Client: The target is a putative tail fiber protein from Actinomycetes, possibly a single domain of it: MTTITQNVGRGDILLHRGVSERVGVQWTQDAGDGQGYRPVDMDGWTGVFRMSGPLGDVWFETDDVSLDSRGVAAVMLAPGTFDGDEWAGRTDGEWRLTARNPLSGGVELLGWGHYHLEL

The starting binder is a 124-residue nanobody: QVQLVESGGGLVQPGGSLRLSCAASGFTFDFLIVAWFRQAPGKEREGVSWLNEGVIVETYVDSVKDRFTISRHNANNTVYLQMNMLKPEDTAIYYCAAVREFPYSRSESAFDYWGQGTQVTVSS

Where do they meet?

Consultant: Mostly along the target's strands. Numbering runs sequentially along each chain, with no antibody scheme. In and just after CDR2, binder I56, E58 and Y60 pair their backbones with target G24, R22 and S20, while binder V55 and V57 cover a nonpolar patch around target I13. CDR3 lies across target L14, H16, H116 and E118. All the structures and binding effects here are computed, with none measured.

Client: The first trial edits the binder with I56Y/P103V/R106W. What happens?

Consultant: I56 pairs with target G24, P103 grazes target L14, and R106 rests on target H16 while its backbone bonds to target E118. Predicted affinity decreases relative to the start. The variant has no reliable placement, so its contacts are unknown. The aromatic rings may be too bulky, but no single edit can be blamed.

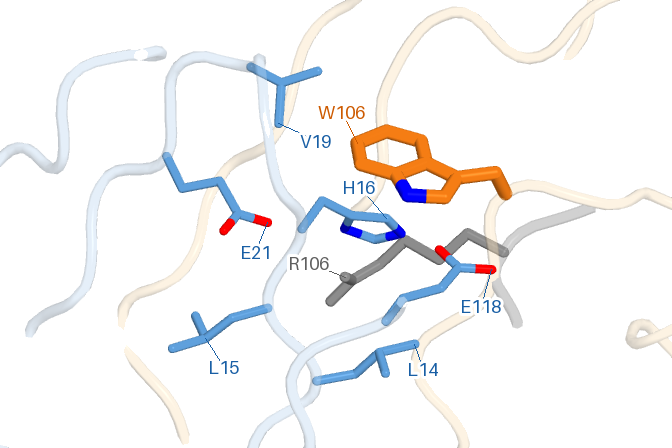
R106W overlaid on the earlier pose near target H16 and E118, with the old side chain gray, the new one orange and target residues blue. Only one of the repeated predictions is pictured each time, with dashes for its possible hydrogen bonds; a bond that most other predictions lack is treated as absent in the text.

Client: What about F102R/P103I?

Consultant: F102 lies against target D12, I13, L14 and H116, with P103 at the edge of that patch. The pair scores below the start and finds no clear docking position. Putting a charge on a partly nonpolar surface could be costly, as could losing proline's restraint on the loop.

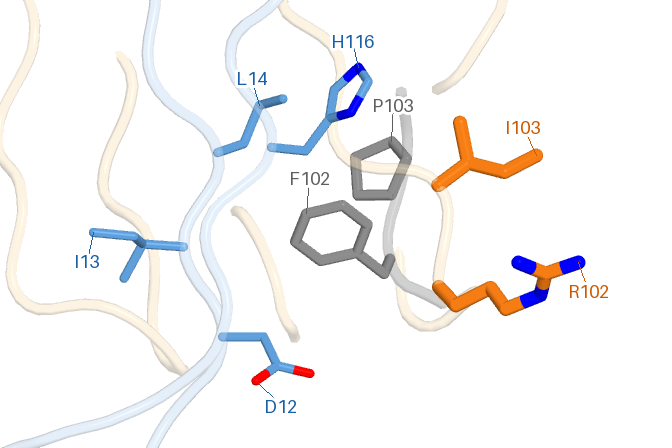
F102R/P103I overlaid on the earlier pose beside target D12, I13, L14 and H116.

Client: And T59I/F102Q?

Consultant: T59 touches target V19 and hydrogen-bonds to target E21, while F102 covers the patch around target L14. The combination is predicted to be harmful, and its geometry is uncertain. Isoleucine lacks threonine's hydroxyl and glutamine lacks the aromatic face, so either loss might matter.

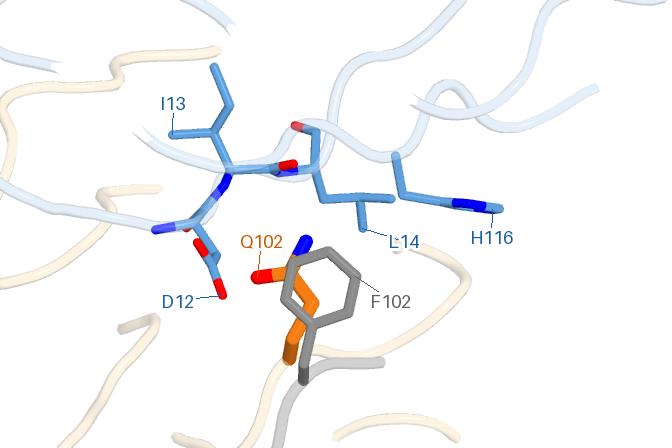
F102Q beside target D12, I13, L14 and H116.

Client: How does I56S/E58M/R106Y fare?

Consultant: I56 sits against target G24, E58 forms a salt bridge with target R22, and R106 leans on target H16. Predicted affinity decreases, with no dependable model of the complex. Methionine cannot keep the salt bridge, which is one plausible cost among the three edits.

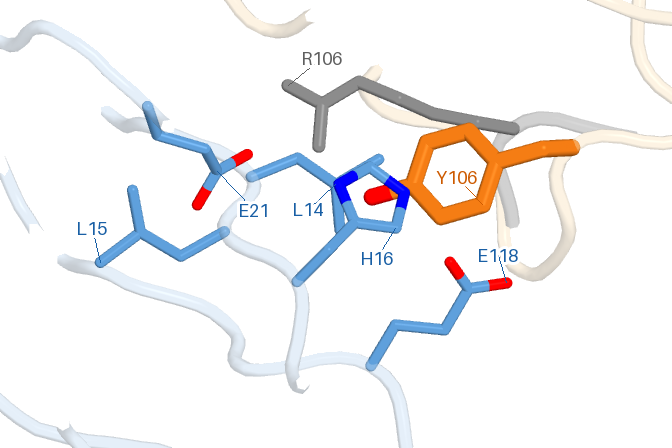
R106Y overlaid on the earlier pose near target H16, E21 and E118.

Client: What does G54E do alone?

Consultant: G54, in CDR2, has no lasting contact with the target. The edit scores below the start and leaves the docking unresolved. The contacts do not explain this result.

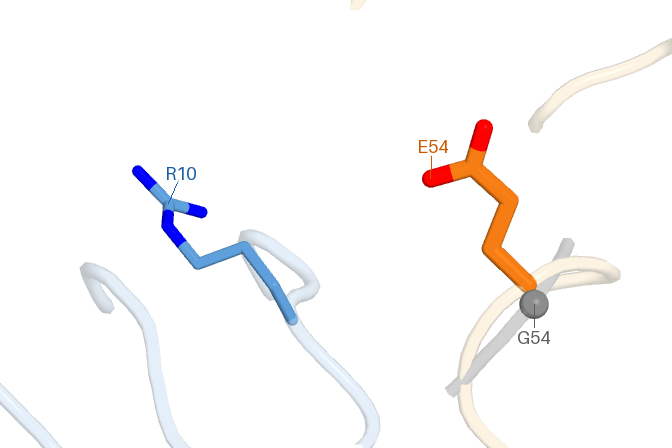
G54E near target R10.

Client: What about V55T/F102Y/R106S?

Consultant: V55 nestles among target G11, I13 and W95, F102 covers target L14, and R106 meets target H16. This set is predicted to be harmful, and no trustworthy arrangement emerges. The new hydroxyls at 55 and 102 may be expensive to bury, and serine offers much less reach at 106.

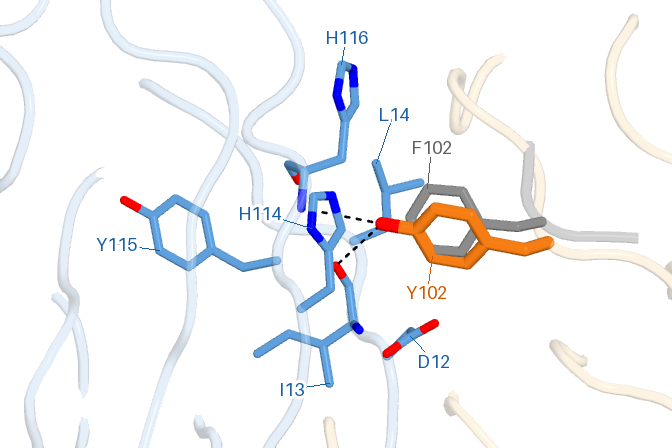
F102Y near target D12, I13, L14 and H116.

Client: And I56V/E58I/Y104E?

Consultant: I56 and E58 pair with target G24 and R22, while Y104 rests against target H116. The variant scores below the start and cannot be placed with confidence. Backbone pairing remains chemically possible, so losing the charge at 58 or the ring at 104 may matter more.

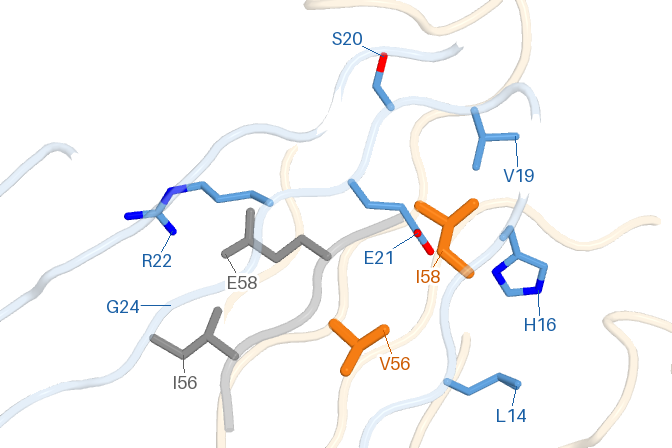
I56V/E58I overlaid on the earlier pose along target S20, E21, R22 and G24.

Client: What comes of I56R/F102L/S105D?

Consultant: I56 contacts target G24, F102 covers the target's L14 patch, and S105 hydrogen-bonds to target E118. Predicted affinity decreases, and the new contacts cannot be read reliably. Aspartate could repel that glutamate, although the other edits may contribute.

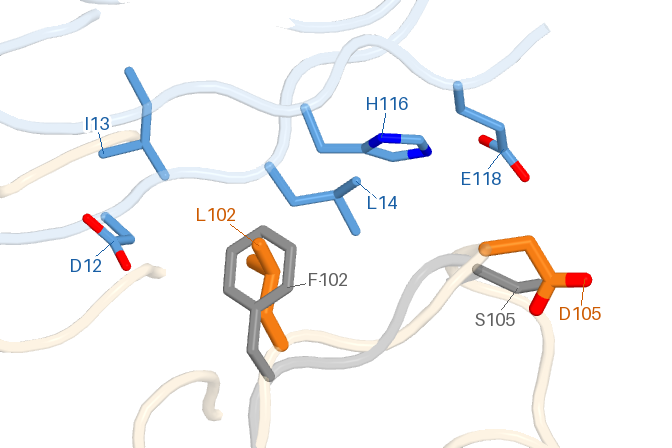
F102L/S105D near target L14, H116 and E118.

Client: How about V57I?

Consultant: V57 fits against target I13 and V23. The edit is predicted to be harmful, so the start remains the current lead. One added carbon leaves the binder without a settled position, suggesting little spare room there.

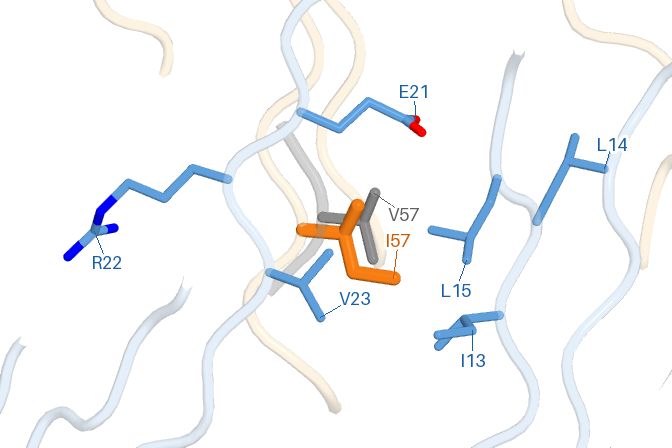
V57I beside target I13, L15 and V23.

Client: What happens with N52Q/G54E/Y104R?

Consultant: N52 hydrogen-bonds to the backbone of target D12, G54 has no regular partner, and Y104 lies on target H116. Predicted affinity increases, and this becomes the current lead.

Q52 bonds to the backbones of both target D12 and L14 and touches target I13. E54 has no stable contact, R104 only brushes the target, and binder I33 loses its packing against target L14. Glutamine's longer reach may supply the gain, but it is not isolated. G54E is carried along despite scoring poorly alone, so either its effect depends on context or the other edits outweigh it.

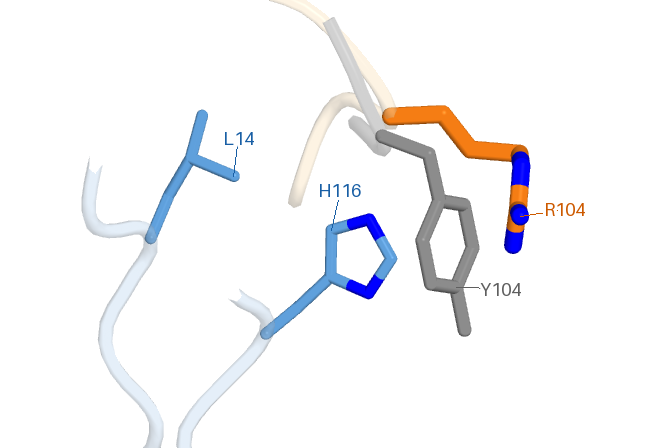
Y104R near target L14 and H116.

Client: What does V55D/F102I do to that lead?

Consultant: V55 sits among target G11, I13 and W95, and F102 spans target D12 through L14 and H116. The variant scores far below the current lead, with no credible docking. Burying a carboxylate against isoleucine and tryptophan is probably costly, and replacing the flat ring at 102 may add to that.

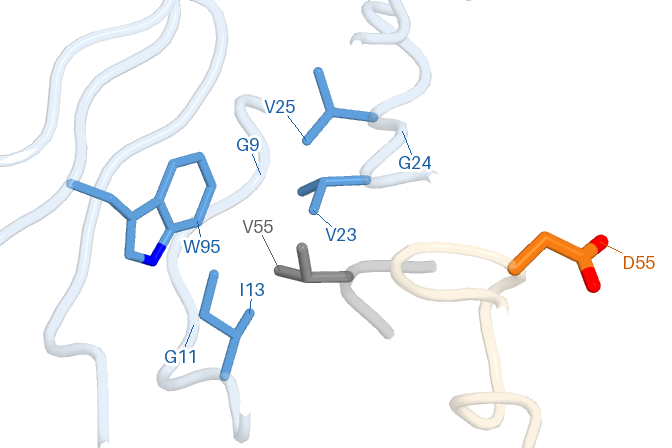
V55D overlaid on the earlier pose among target G11, I13 and W95.

Client: And E53Q/R104G?

Consultant: E53, in CDR2, makes no persistent contact, and R104 skims target L14, H116 and E118. The pair is predicted to be helpful, and both edits join the current lead. Q53 still lacks a steady partner, and G104 just grazes target E118. Two loosely engaged charges disappear, but the contacts offer no clear reason for the gain.

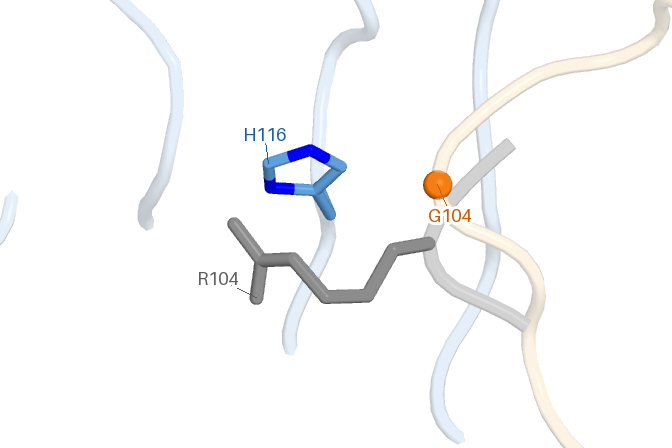
R104G near target H116.

Client: What about I33M/I56Y/V57A?

Consultant: I33, in CDR1, lightly touches target L14, I56 pairs with target G24, and V57 contacts target I13 and V23. Predicted affinity decreases sharply, and the complex is poorly defined. Alanine may underfill the space at 57, though the changes at 33 and 56 could also interfere.

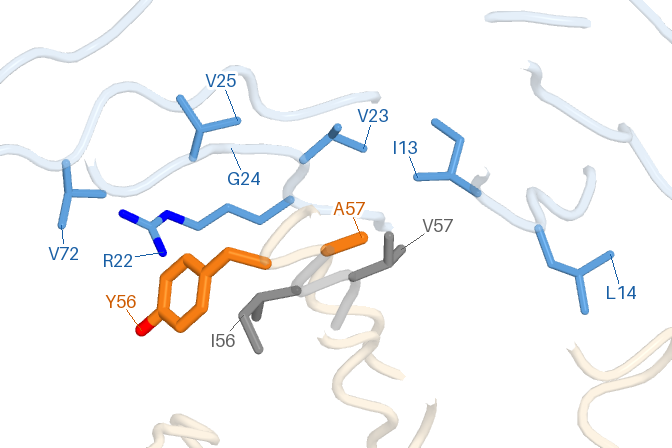
I56Y/V57A near target I13, V23, G24 and V25.

Client: How does V57L/S105N compare?

Consultant: V57 rests on target I13 and V23, while S105 now has only faint contact with target E118. The pair scores below the current lead. L57 keeps target I13 but trades target V23 for L15 and E21, and N105 only brushes the target. Binder Q52 regains a bond to target D12 that the lead lacks, and binder I56 gains packing against target G24 and V25.

Added contacts therefore need not mean a better design. Taken with the isoleucine and alanine variants, this suggests that valine's size and shape suit position 57.

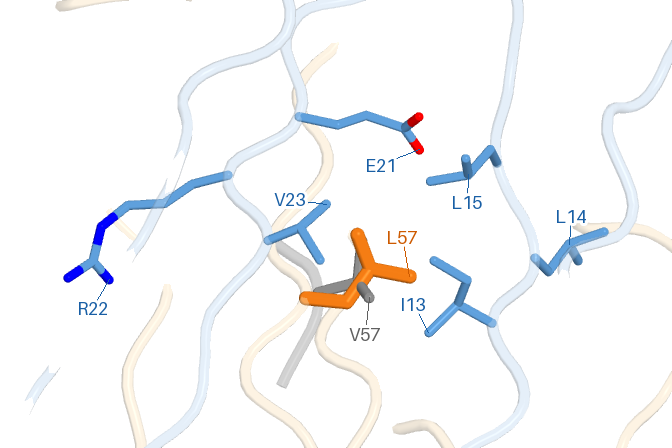
V57L among target I13, L15, E21 and V23.

Client: And I56K/G104K/R106Y?

Consultant: I56 pairs with target G24, G104 is at the fringe of target E118, and R106 contacts target H16 and E118. The set is predicted to be very harmful, with no convincing placement. Each variant with an aromatic residue at 106 fares poorly, but each also replaces I56, so the causes cannot be separated.

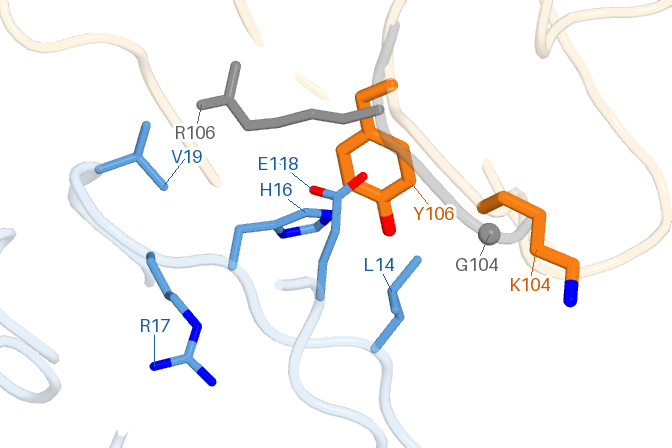
G104K/R106Y overlaid on the earlier pose near target L14, H16 and E118.

Client: What does R106K do alone?

Consultant: R106 lies against target H16, with its backbone bonded to target E118. Predicted affinity increases, and K106 enters the current lead. It keeps the backbone bond, forms a salt bridge with target E21, and both touches target L14 and hydrogen-bonds to its backbone. Binder Q52 also recovers its bond to target D12.

The charge is unchanged, so shape is the likely explanation. Lysine's compact tip may fit between these partners where arginine's broad end does not.

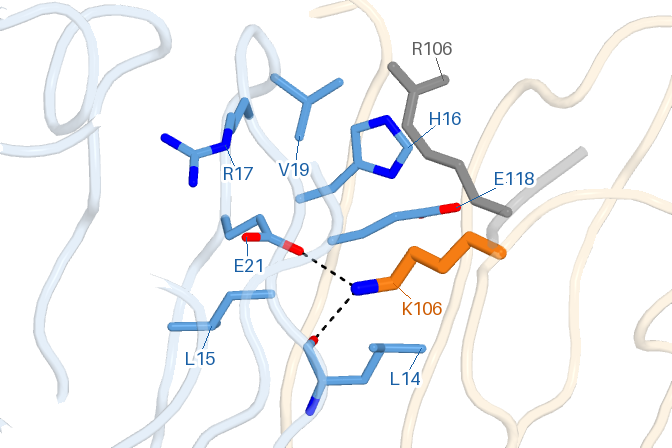
R106K among target L14, H16, E21 and E118.

Client: What about L32P/Q52E/G104R?

Consultant: L32, in CDR1, has no consistent contact. Q52 bonds to the backbones of target D12 and L14, and G104 skims target L14, H116 and E118. The variant scores above the current lead and replaces it.

R104 now forms a salt bridge with target D92 and lies against target H116, hydrogen-bonding to it through both backbone and side chain. E52 bonds to and rests on target L14, but loses the bond to target D12 and sits near the like charge of target E21. P32 has no steady partner. Arginine's new contacts plausibly drive the gain, though the edits are not separated. The same residue is only loosely engaged in an earlier lead, so its value seems to depend on its surroundings.

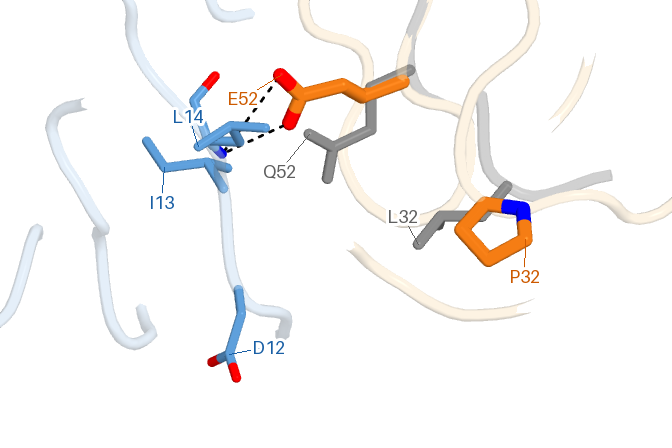
L32P/Q52E with target D12, I13 and L14.

Client: Which design is best overall?

Consultant: That one, which scores far above the start and has a confidently predicted interface. It carries L32P/N52E/E53Q/G54E/Y104R/R106K: QVQLVESGGGLVQPGGSLRLSCAASGFTFDFPIVAWFRQAPGKEREGVSWLEQEVIVETYVDSVKDRFTISRHNANNTVYLQMNMLKPEDTAIYYCAAVREFPRSKSESAFDYWGQGTQVTVSS

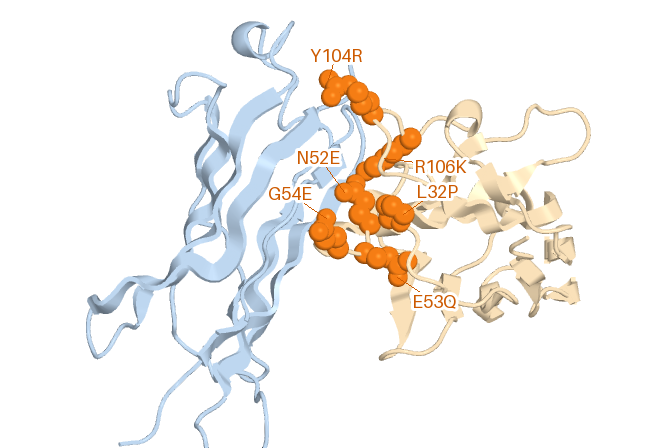
The final complex, with the target pale blue, the binder pale orange and side chains that differ from the start as orange spheres.

Client: So what does this target want from a binder?

Consultant: The predictions favor backbone pairing from binder positions 56, 58 and 60 to target G24, R22 and S20, supported by an acid at 58 for target R22 and a hydroxyl at 59 for target E21. They favor nonpolar cover around target I13, with valines at 55 and 57 and phenylalanine at 102. Position 52 appears to suit a polar side chain long enough to reach the backbone of target L14.

In CDR3, they favor lysine at 106 for target E21, serine at 105 for target E118 and, in the final setting, arginine at 104 for target D92 and H116. Only the lysine's benefit is isolated by a single edit.

They disfavor enlarging V57. Less certainly, because these edits come in combinations, they also disfavor shrinking V57, polar residues at 55, aromatics at 106, and replacing I56, E58 or F102.